# Antibody Fv design against an Enterobacteriaceae DUF4354 family protein

Target, DUF4354 family protein: MIIQAIPSSEETVVVEGKPMYEKTFKVVVYSKAKEPIELTGYVGCYKAFDEKGKEFDGRMVQADLLGTLKEGAKEGEISFVSDDESIYNAKFVKWSKDCPKLAKHPQ

Starting Fv (chains H: and L:, each numbered sequentially; target residues carry no prefix): VH: QVQLQESGPGLVKPSETLSLTCAVSGYTIGKGNILGWIRQPPGKGLEWIGSIDHSGSALYNPSLKSRVTISVDTSKNQFSLKLSSVTAADTAVYYCAGRNLITGKGLNWGQGTLVTVSS VL: QSVLTQPPSVSAAPGQKVTISCSGSSSIMDAVVISWYQQLPGTAPKKLIYDDNKRASGIPDRFSGSKSGTSATLGITGLQTGDEADYYCGTAENDYTWVFGGGTKLEIK

In silico complex, binder last:
């Protein structure tokens, strides 16, 4: 499975009176594997990384990037949100099995 | 004060399309909002129908996917449900609901509207 | 078959305590947080508990939530006749896909 991610926007939003920093990527996920890959919240999550390896969890994953992947591609946007402005340094997106619990408040 | 309010016909004939709208107040539909429809047949449990984000990206319950379309109109701060080819089995109270992915905190529910499918 | 399993009903007298369970597989329960909703007769569901154990705004502290292993639990103490309702646990498989237990009817004698 290969993930290509291109930065598309950086925005500041105010949530409950606090500034939050949002970085959005346009993402393509593709696989030549015959066996299905399950891109569901129970199996894993998308994470973003900066060049120093600092991790940021995906918060808003478009539905088209979820579900079963088999010999093909999925495309959509992922937005990563943090109270730490360093999220704007994120450059890479990976699929990870080490995830925060679903429906949790972002850090 | 966040509020979600369903509207639409309470009676739909078999084979026709059920169409409902949910008006959202207390916030503007935007990034982080996930909006959806849940139904409850009389005396039965809750069934998730589908959900949509502000961009129009949606997921549907596989058991209904072939008959369901959910749409969002951010200019009206509303989202909608269309369920085609209805039968008596589609008689239920229909709820709209929403959550904010940034703040979390589970679902906020509309009041629900009964839709009866009958000839 | 529901991903989240709840008992169909529980009953108790006014002033007593009850617990309502919500069970799932370890793979699901380890990955999620659980919310609880109260549905009074003829009304919409109302959020009671989110993030396993946090009370929604305006919910009295006699309502509590916990999660351990493959089970989440709603606790209600000091039962009142107004607590007679259906109670649902719920979670998300992903941001879009919402999952509910089958519901538990609480009967007050």
């Amino acid at each position: 499975m290969i993930i290509q991610a291109i930065p598309s926007s950086e925005e500041t939003v105010v949530v409950e009176g606090k500034p939050m920093y949002e970085k959005t990527f346009k993402v393509v996920v593709y696989s030549k594997a015959k066996e299905p890959i399950e891109l569901t919240g129970y199996v894993g999550c998308y994470k973003a990384f900066d060049e120093k390896g600092k991790e940021f969890d995906g918060r808003m994953v478009q539905a088209d990037l979820l579900g079963t992947l088999k010999e093909g591609a999925k495309e959509g946007e992922i937005s990563f949100v943090s109270d730490d402005e360093s999220i704007y340094n994120a450059k890479f997106v990976k699929w990870s099995k080490d995830c925060p619990k679903l429906a949790k408040h972002p850090q | 004060q966040v509020q979600l309010q369903e509207s639409g016909p309470g009676l739909v004939k078999p084979s026709e399309t059920l169409s409902l709208t949910c008006a959202v107040s207390g916030y503007t539909i935007g990034k982080g909002n996930i909006l959806g429809w849940i139904r409850q047949p009389p005396g039965k449990g809750l069934e998730w129908i589908g959900s949509i984000d502000h961009s129009g990206s949606a997921l549907y319950n596989p058991s209904l996917k072939s008959r369901v379309t959910i749409s969002v109109d951010t200019s009206k701060n509303q989202f909608s449900l269309k369920l085609s080819s209805v039968t008596a089995a589609d008689t239920a109270v229909y709820y709209c609901a929403g959550r904010n992915l940034i703040t979390g905190k589970g679902l906020n529910w509309g009041q629900g509207t009964l839709v009866t499918v009958s000839s | 078959q529901s991903v989240l399993t709840q008992p169909p009903s529980v009953s108790a007298a006014p002033g007593q305590k009850v617990t309502i369970s919500c069970s799932g597989s370890s793979s699901i329960m380890d990955a999620v947080v659980i919310s609880w909703y109260q549905q009074l007769p003829g009304t919409a569901p109302k959020k009671l508990i989110y993030d396993d154990n946090k009370r929604a705004s305006g919910i009295p502290d006699r309502f509590s939530g916990s999660k351990s292993g493959t089970s989440a639990t709603l606790g209600i103490t000091g039962l009142q006749t107004g607590d007679e309702a259906d109670y649902y646990c719920g979670t998300a498989e992903n941001d879009y896909t919402w999952v509910f237990g089958g519901g538990t009817k609480l009967e007050i004698k």

All structures, and every verdict on whether an edit helped binding, came from computation rather than measurement.

Round 1. L:D95G removed a CDR-L3 side chain that only grazed the target strand at Arg59, Met60 and Val61. The design ranked worse than its parent, the starting Fv. No reliable pose emerged, so the cause was uncertain, though glycine may have loosened the loop.

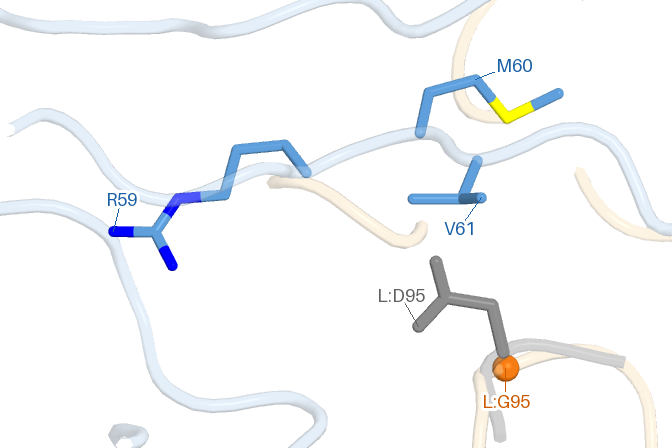
L:D95G near Arg59, Met60 and Val61, with the old side chain gray, the new one orange and target residues blue. The close-ups each come from a single predicted structure, whose polar contacts are dashed; the discussion ignores those that don't recur across predictions.

Round 2. H:K105D reversed the charge of a CDR-H3 lysine that formed a salt bridge with Glu16. Predicted affinity decreased. The complex could not be modelled with confidence, but an acid in place of the lysine would be expected to repel Glu16.

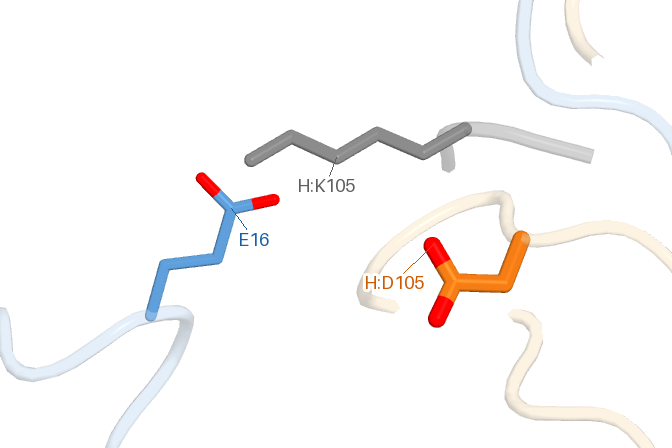
H:K105D with target Glu16.

Round 3. H:R99Y replaced a CDR-H3 arginine that rested against Ala103, in the target's C-terminal loop. Computed binding went up sharply, and this became the parent. H:Tyr99 hydrogen-bonded to the Ala103 backbone, and L:Glu93 gained packing on Thr40. A rigid, neutral side chain with a hydroxyl probably suited this lysine-rich loop better than a flexible, positive one.

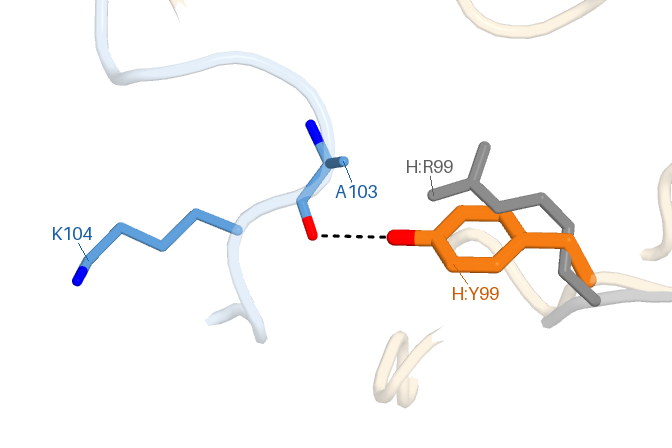
H:R99Y beside target Ala103 and Lys104.

Round 4. H:G32Y added a ring in CDR-H1, where glycine had scarcely reached Met60. Predicted affinity increased, and the edit was carried forward. H:Tyr32 hydrogen-bonded to Glu22 and lay against Arg59, Met60 and Val81, apparently filling vacant space over the target's strands. H:Ile34 and H:Asp53 also came onto Met60, while H:Ile102 moved from Met60 to Arg59 and the H:Lys105 salt bridge to Glu16 was lost.

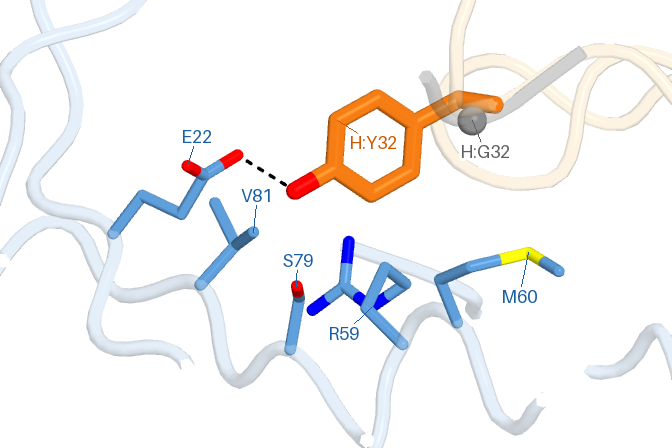
H:G32Y among target Glu22, Arg59, Met60, Ser79 and Val81.

Round 5. H:T103P changed a CDR-H3 threonine that packed on Glu16. The result ranked far worse than the parent. Proline still touched Glu16 and made a backbone hydrogen bond to His105, so the contacts did not explain the drop. It may have strained the loop or lacked something the threonine hydroxyl supplied.

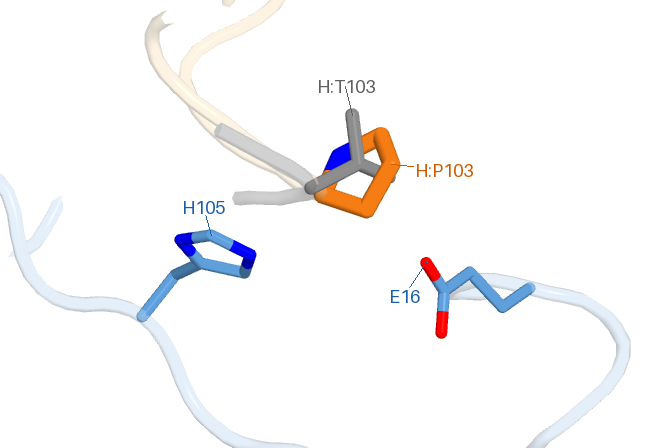
H:T103P with target Glu16 and His105.

Round 6. L:A92P altered a CDR-L3 alanine in marginal contact with Tyr42 and Leu102. By the model, this design was less likely to bind. Proline packed on Leu102 and Ala103, but H:Ile34 left Met60. Its backbone constraint may have cost more than the local packing returned.

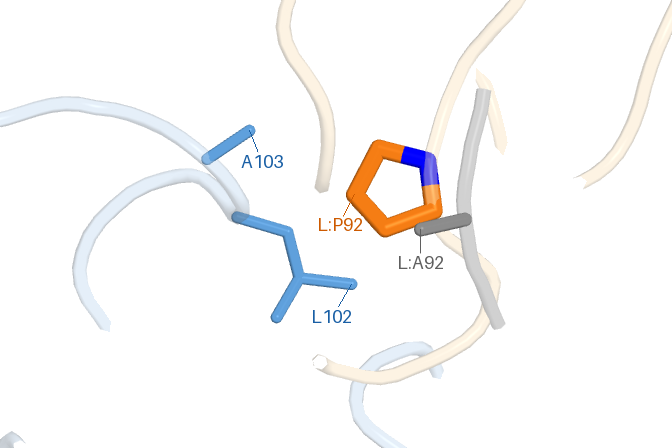
L:A92P next to target Leu102 and Ala103.

Round 7. H:I102L exchanged isomers at a CDR-H3 position lying against Val15 and Arg59. The variant ranked better and took over as parent. Leucine kept both partners, while H:Tyr32 added packing on Glu22 and H:Lys105 recovered its salt bridge to Glu16. Moving the branch away from the backbone plausibly let the neighbors settle without giving up hydrophobic contact.

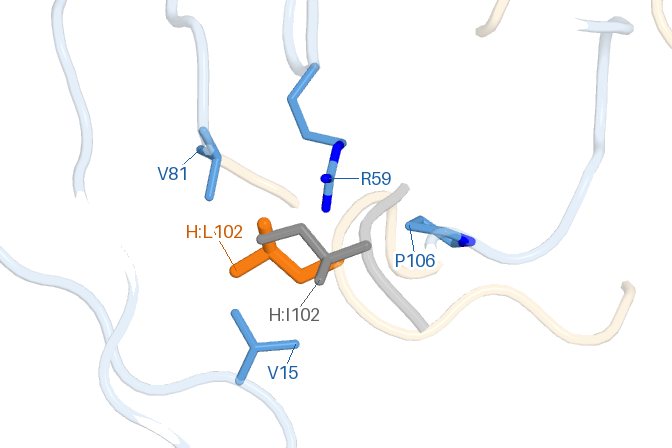
H:I102L with target Val15, Arg59, Val81 and Pro106.

Round 8. H:T103Q lengthened the threonine, which in this parent packed on Glu16 and made a backbone hydrogen bond to His105. Computed binding went down. Glutamine found no stable partner, H:Lys105 lost Glu16 and His105, and H:Tyr99 lost its bond to Ala103, although H:Ser57 gained one to the Asp64 backbone. The short threonine may have helped hold CDR-H3 in place.

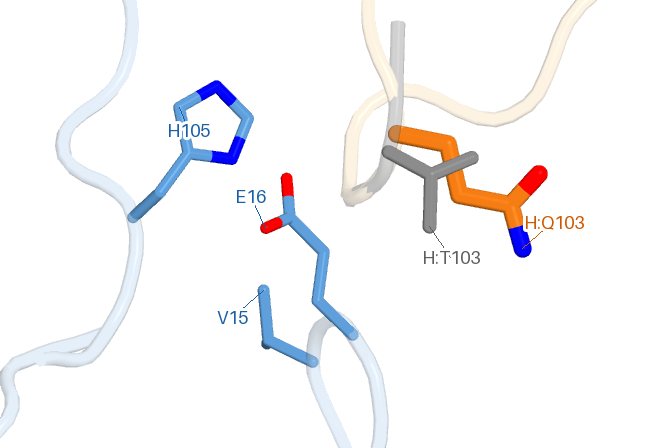
H:T103Q near target Val15, Glu16 and His105.

Round 9. H:L101Y put an aromatic ring in place of the CDR-H3 leucine on Met60. Predicted affinity fell steeply. H:Tyr101 packed on Arg59 and Met60, hydrogen-bonded to Glu22 and made a backbone bond to Arg59, and L:Asp95 gained a salt bridge with Arg59. However, H:Tyr32 lost Arg59 and Met60, turning toward Val13, and H:Lys31 lost its bond to Ser79. The two tyrosines seemed to compete for one patch.

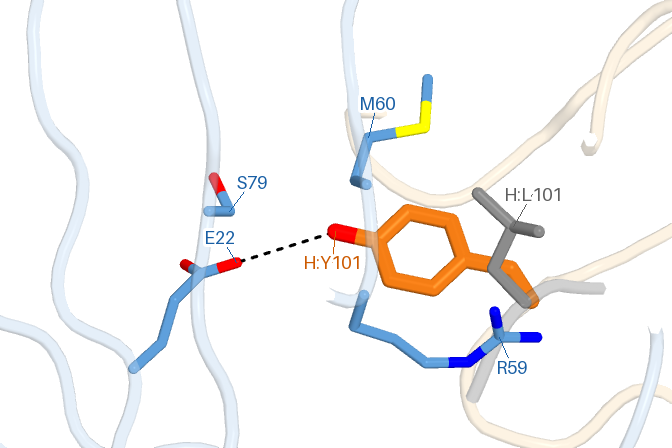
H:L101Y with target Glu22, Arg59, Met60 and Ser79.

Round 10. H:I34F enlarged a CDR-H1 residue that also sat on Met60. The parent ranked better than this variant. Phenylalanine kept that contact, but H:Tyr32 lost packing on Glu22 and Arg59, and the bond from H:Tyr99 to Ala103 disappeared. The ring probably crowded its neighbors.

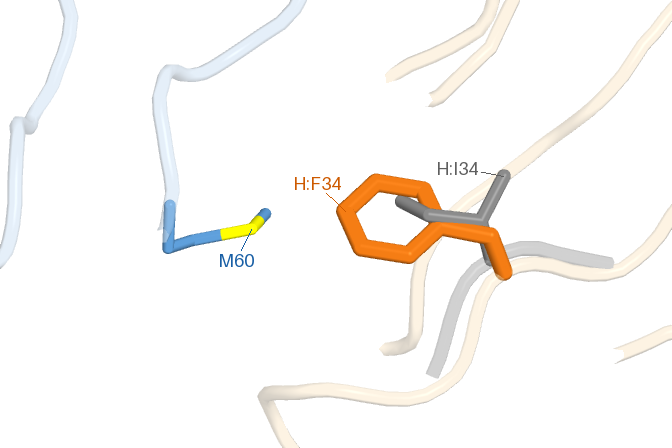
H:I34F beside target Met60.

Round 11. L:Y96W replaced a CDR-L3 tyrosine that covered Gln62, Ala63 and Leu66 and hydrogen-bonded to the Ala63 backbone. The model made binding less likely. Tryptophan bonded to the Val61 backbone instead and kept Gln62 and Ala63, but not Leu66. H:Ile34 and H:Asp53 came off Met60, and H:Lys105 off His105, suggesting that the wider ring disturbed the heavy chain's fit.

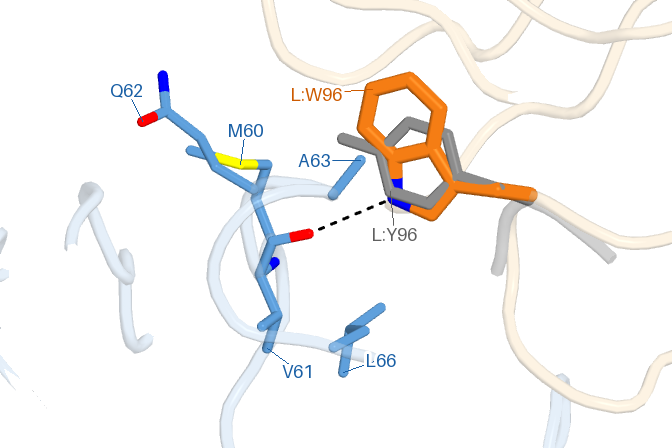
L:Y96W with target Met60, Val61, Gln62, Ala63 and Leu66.

Round 12. H:T103H placed an imidazole where threonine met Glu16 and His105. Predicted affinity decreased. The histidine retained only Glu16, and H:Tyr99 and H:Lys105 lost the same contacts as in round 8. Gains by H:Ser57, L:Asp30 and L:Val33 did not compensate. Along with proline and glutamine, this pointed to a preference for threonine's small, branched, polar shape.

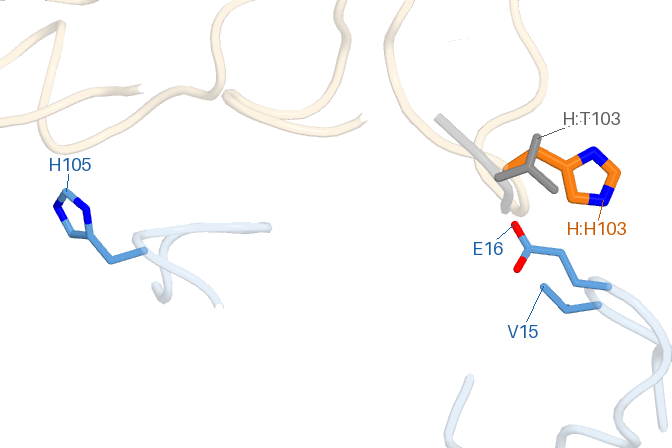
H:T103H near target Val15, Glu16 and His105.

Round 13. L:D95Y substituted a large ring for the aspartate at the fringe of Arg59 and Val61. It ranked below the parent. Tyrosine reached Val61, Lys104 and Pro106, but the pose shifted: H:Lys31 replaced H:Ile34 and H:Asp53 on Met60, and H:Tyr99 lost its Ala103 bond. Since glycine had also fared worse, aspartate may have offered a useful size and charge near Arg59.

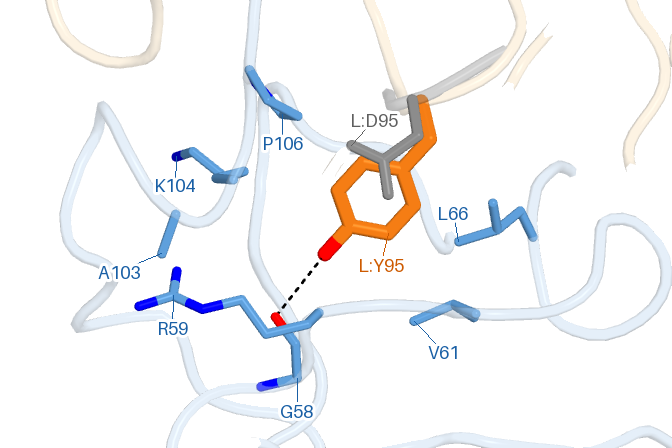
L:D95Y with target Arg59, Val61, Lys104 and Pro106.

Round 14. H:L101D introduced a charge at the leucine packed on Met60. Computed binding dropped a long way. Aspartate lay against Arg59 without forming a salt bridge and left Met60. H:Ser57 gained a bond to Asp64, but H:Tyr99 lost its Ala103 bond, H:Thr103 lost Glu16 and H:Lys105 lost His105. Read with round 9, the site appeared to need a medium-sized nonpolar side chain.

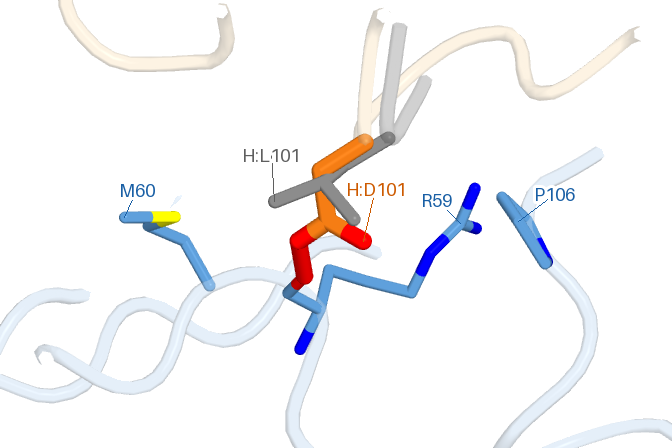
H:L101D near target Arg59, Met60 and Pro106.

Round 15. H:Y32M swapped out the tyrosine that bonded to Glu22 and packed on Glu22, Arg59, Met60 and Val81. The design was much less likely to bind, by the model. Methionine touched only Met60, and contacts from H:Tyr99, H:Lys105 and L:Asp51 to the C-terminal loop were lost. Like the original glycine, it lacked the broad ring and hydroxyl that probably anchored this region.

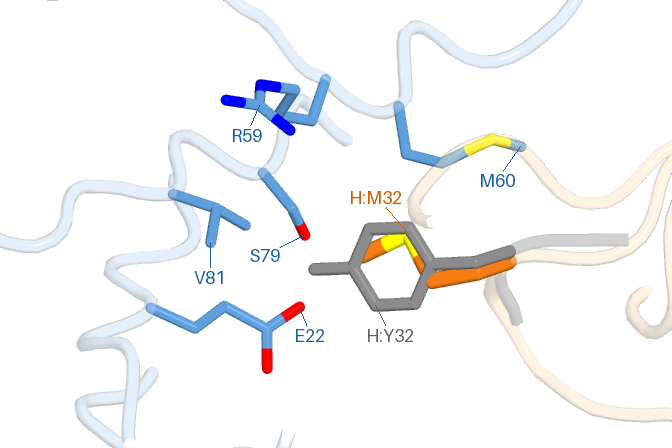
H:Y32M among target Glu22, Arg59, Met60, Ser79 and Val81.

Round 16. H:S57W added bulk in CDR-H2, where serine only brushed Ala63. A large decrease in predicted affinity followed. Tryptophan spread over Gln62, Ala63 and Asp64, but the hydrogen bonds from H:Ser55 to Gln62 and from L:Glu93 to Thr40 broke. Covering this mostly polar surface with a large ring was probably a poor trade.

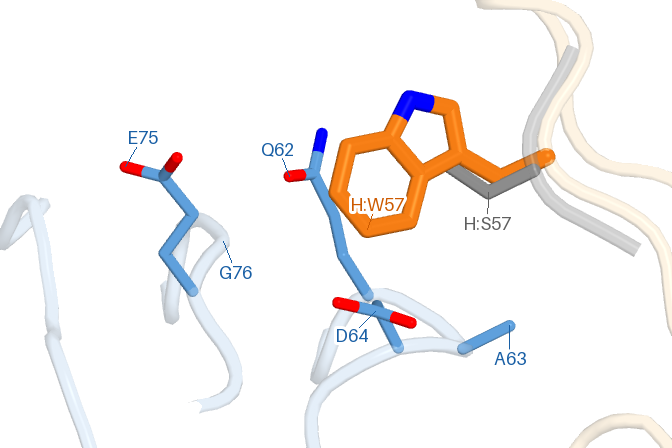
H:S57W with target Gln62, Ala63 and Asp64.

Round 17. L:V99P changed a valine at the end of CDR-L3 that made slight contact with Tyr42. This ranked far worse. Proline remained just as peripheral, and L:Glu93 lost its bond to Thr40. That alone hardly explained so large a fall, and distortion of the loop's base was a possible cause.

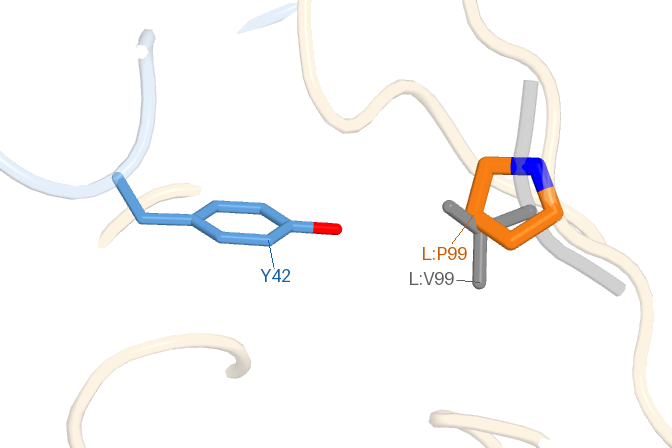
L:V99P near target Tyr42.

The best design was the one from round 7, carrying H:G32Y + H:R99Y + H:I102L. It ranked far better than the start, and its interface was predicted with confidence.

Final Fv: VH: QVQLQESGPGLVKPSETLSLTCAVSGYTIGKYNILGWIRQPPGKGLEWIGSIDHSGSALYNPSLKSRVTISVDTSKNQFSLKLSSVTAADTAVYYCAGYNLLTGKGLNWGQGTLVTVSS VL: QSVLTQPPSVSAAPGQKVTISCSGSSSIMDAVVISWYQQLPGTAPKKLIYDDNKRASGIPDRFSGSKSGTSATLGITGLQTGDEADYYCGTAENDYTWVFGGGTKLEIK

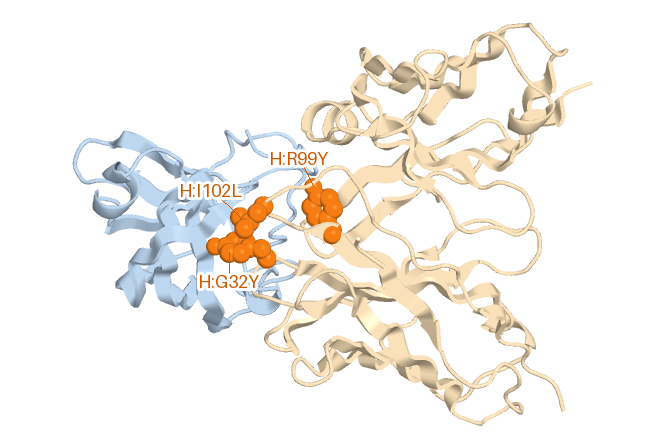
The final complex, with the target pale blue, the binder pale orange and side chains that differ from the start as orange spheres.

The predictions favored a binder that surrounded Met60 without crowding it. That meant tyrosine at H:32, able both to pack there and to bond to Glu22, with medium-sized aliphatic residues at H:34 and H:101. Leucine at H:102 covered Val15 and Arg59. Near the C-terminal loop and Glu16, the model preferred tyrosine at H:99 for the Ala103 backbone, threonine at H:103 and a positive charge at H:105. On the light chain, tyrosine at L:96 suited Gln62, Ala63 and Leu66, and aspartate was preferred at L:95.

Other contacts supported the modelled interface but were never edited. H:Lys31 paired with Glu22, H:Ser55 bonded to Gln62, and L:Glu93 held Thr40, Gly41 and Tyr42. Small nonpolar CDR-L1 residues packed on Tyr42 and made backbone bonds to Leu102.

The predictions disfavored proline at H:103, L:92 and L:99, acids at H:101 and H:105, and larger rings at H:34, H:57, H:101, L:95 and L:96. New contacts at an edited position often came at the expense of existing ones, and the favored additions were those that left most of the surrounding fit intact.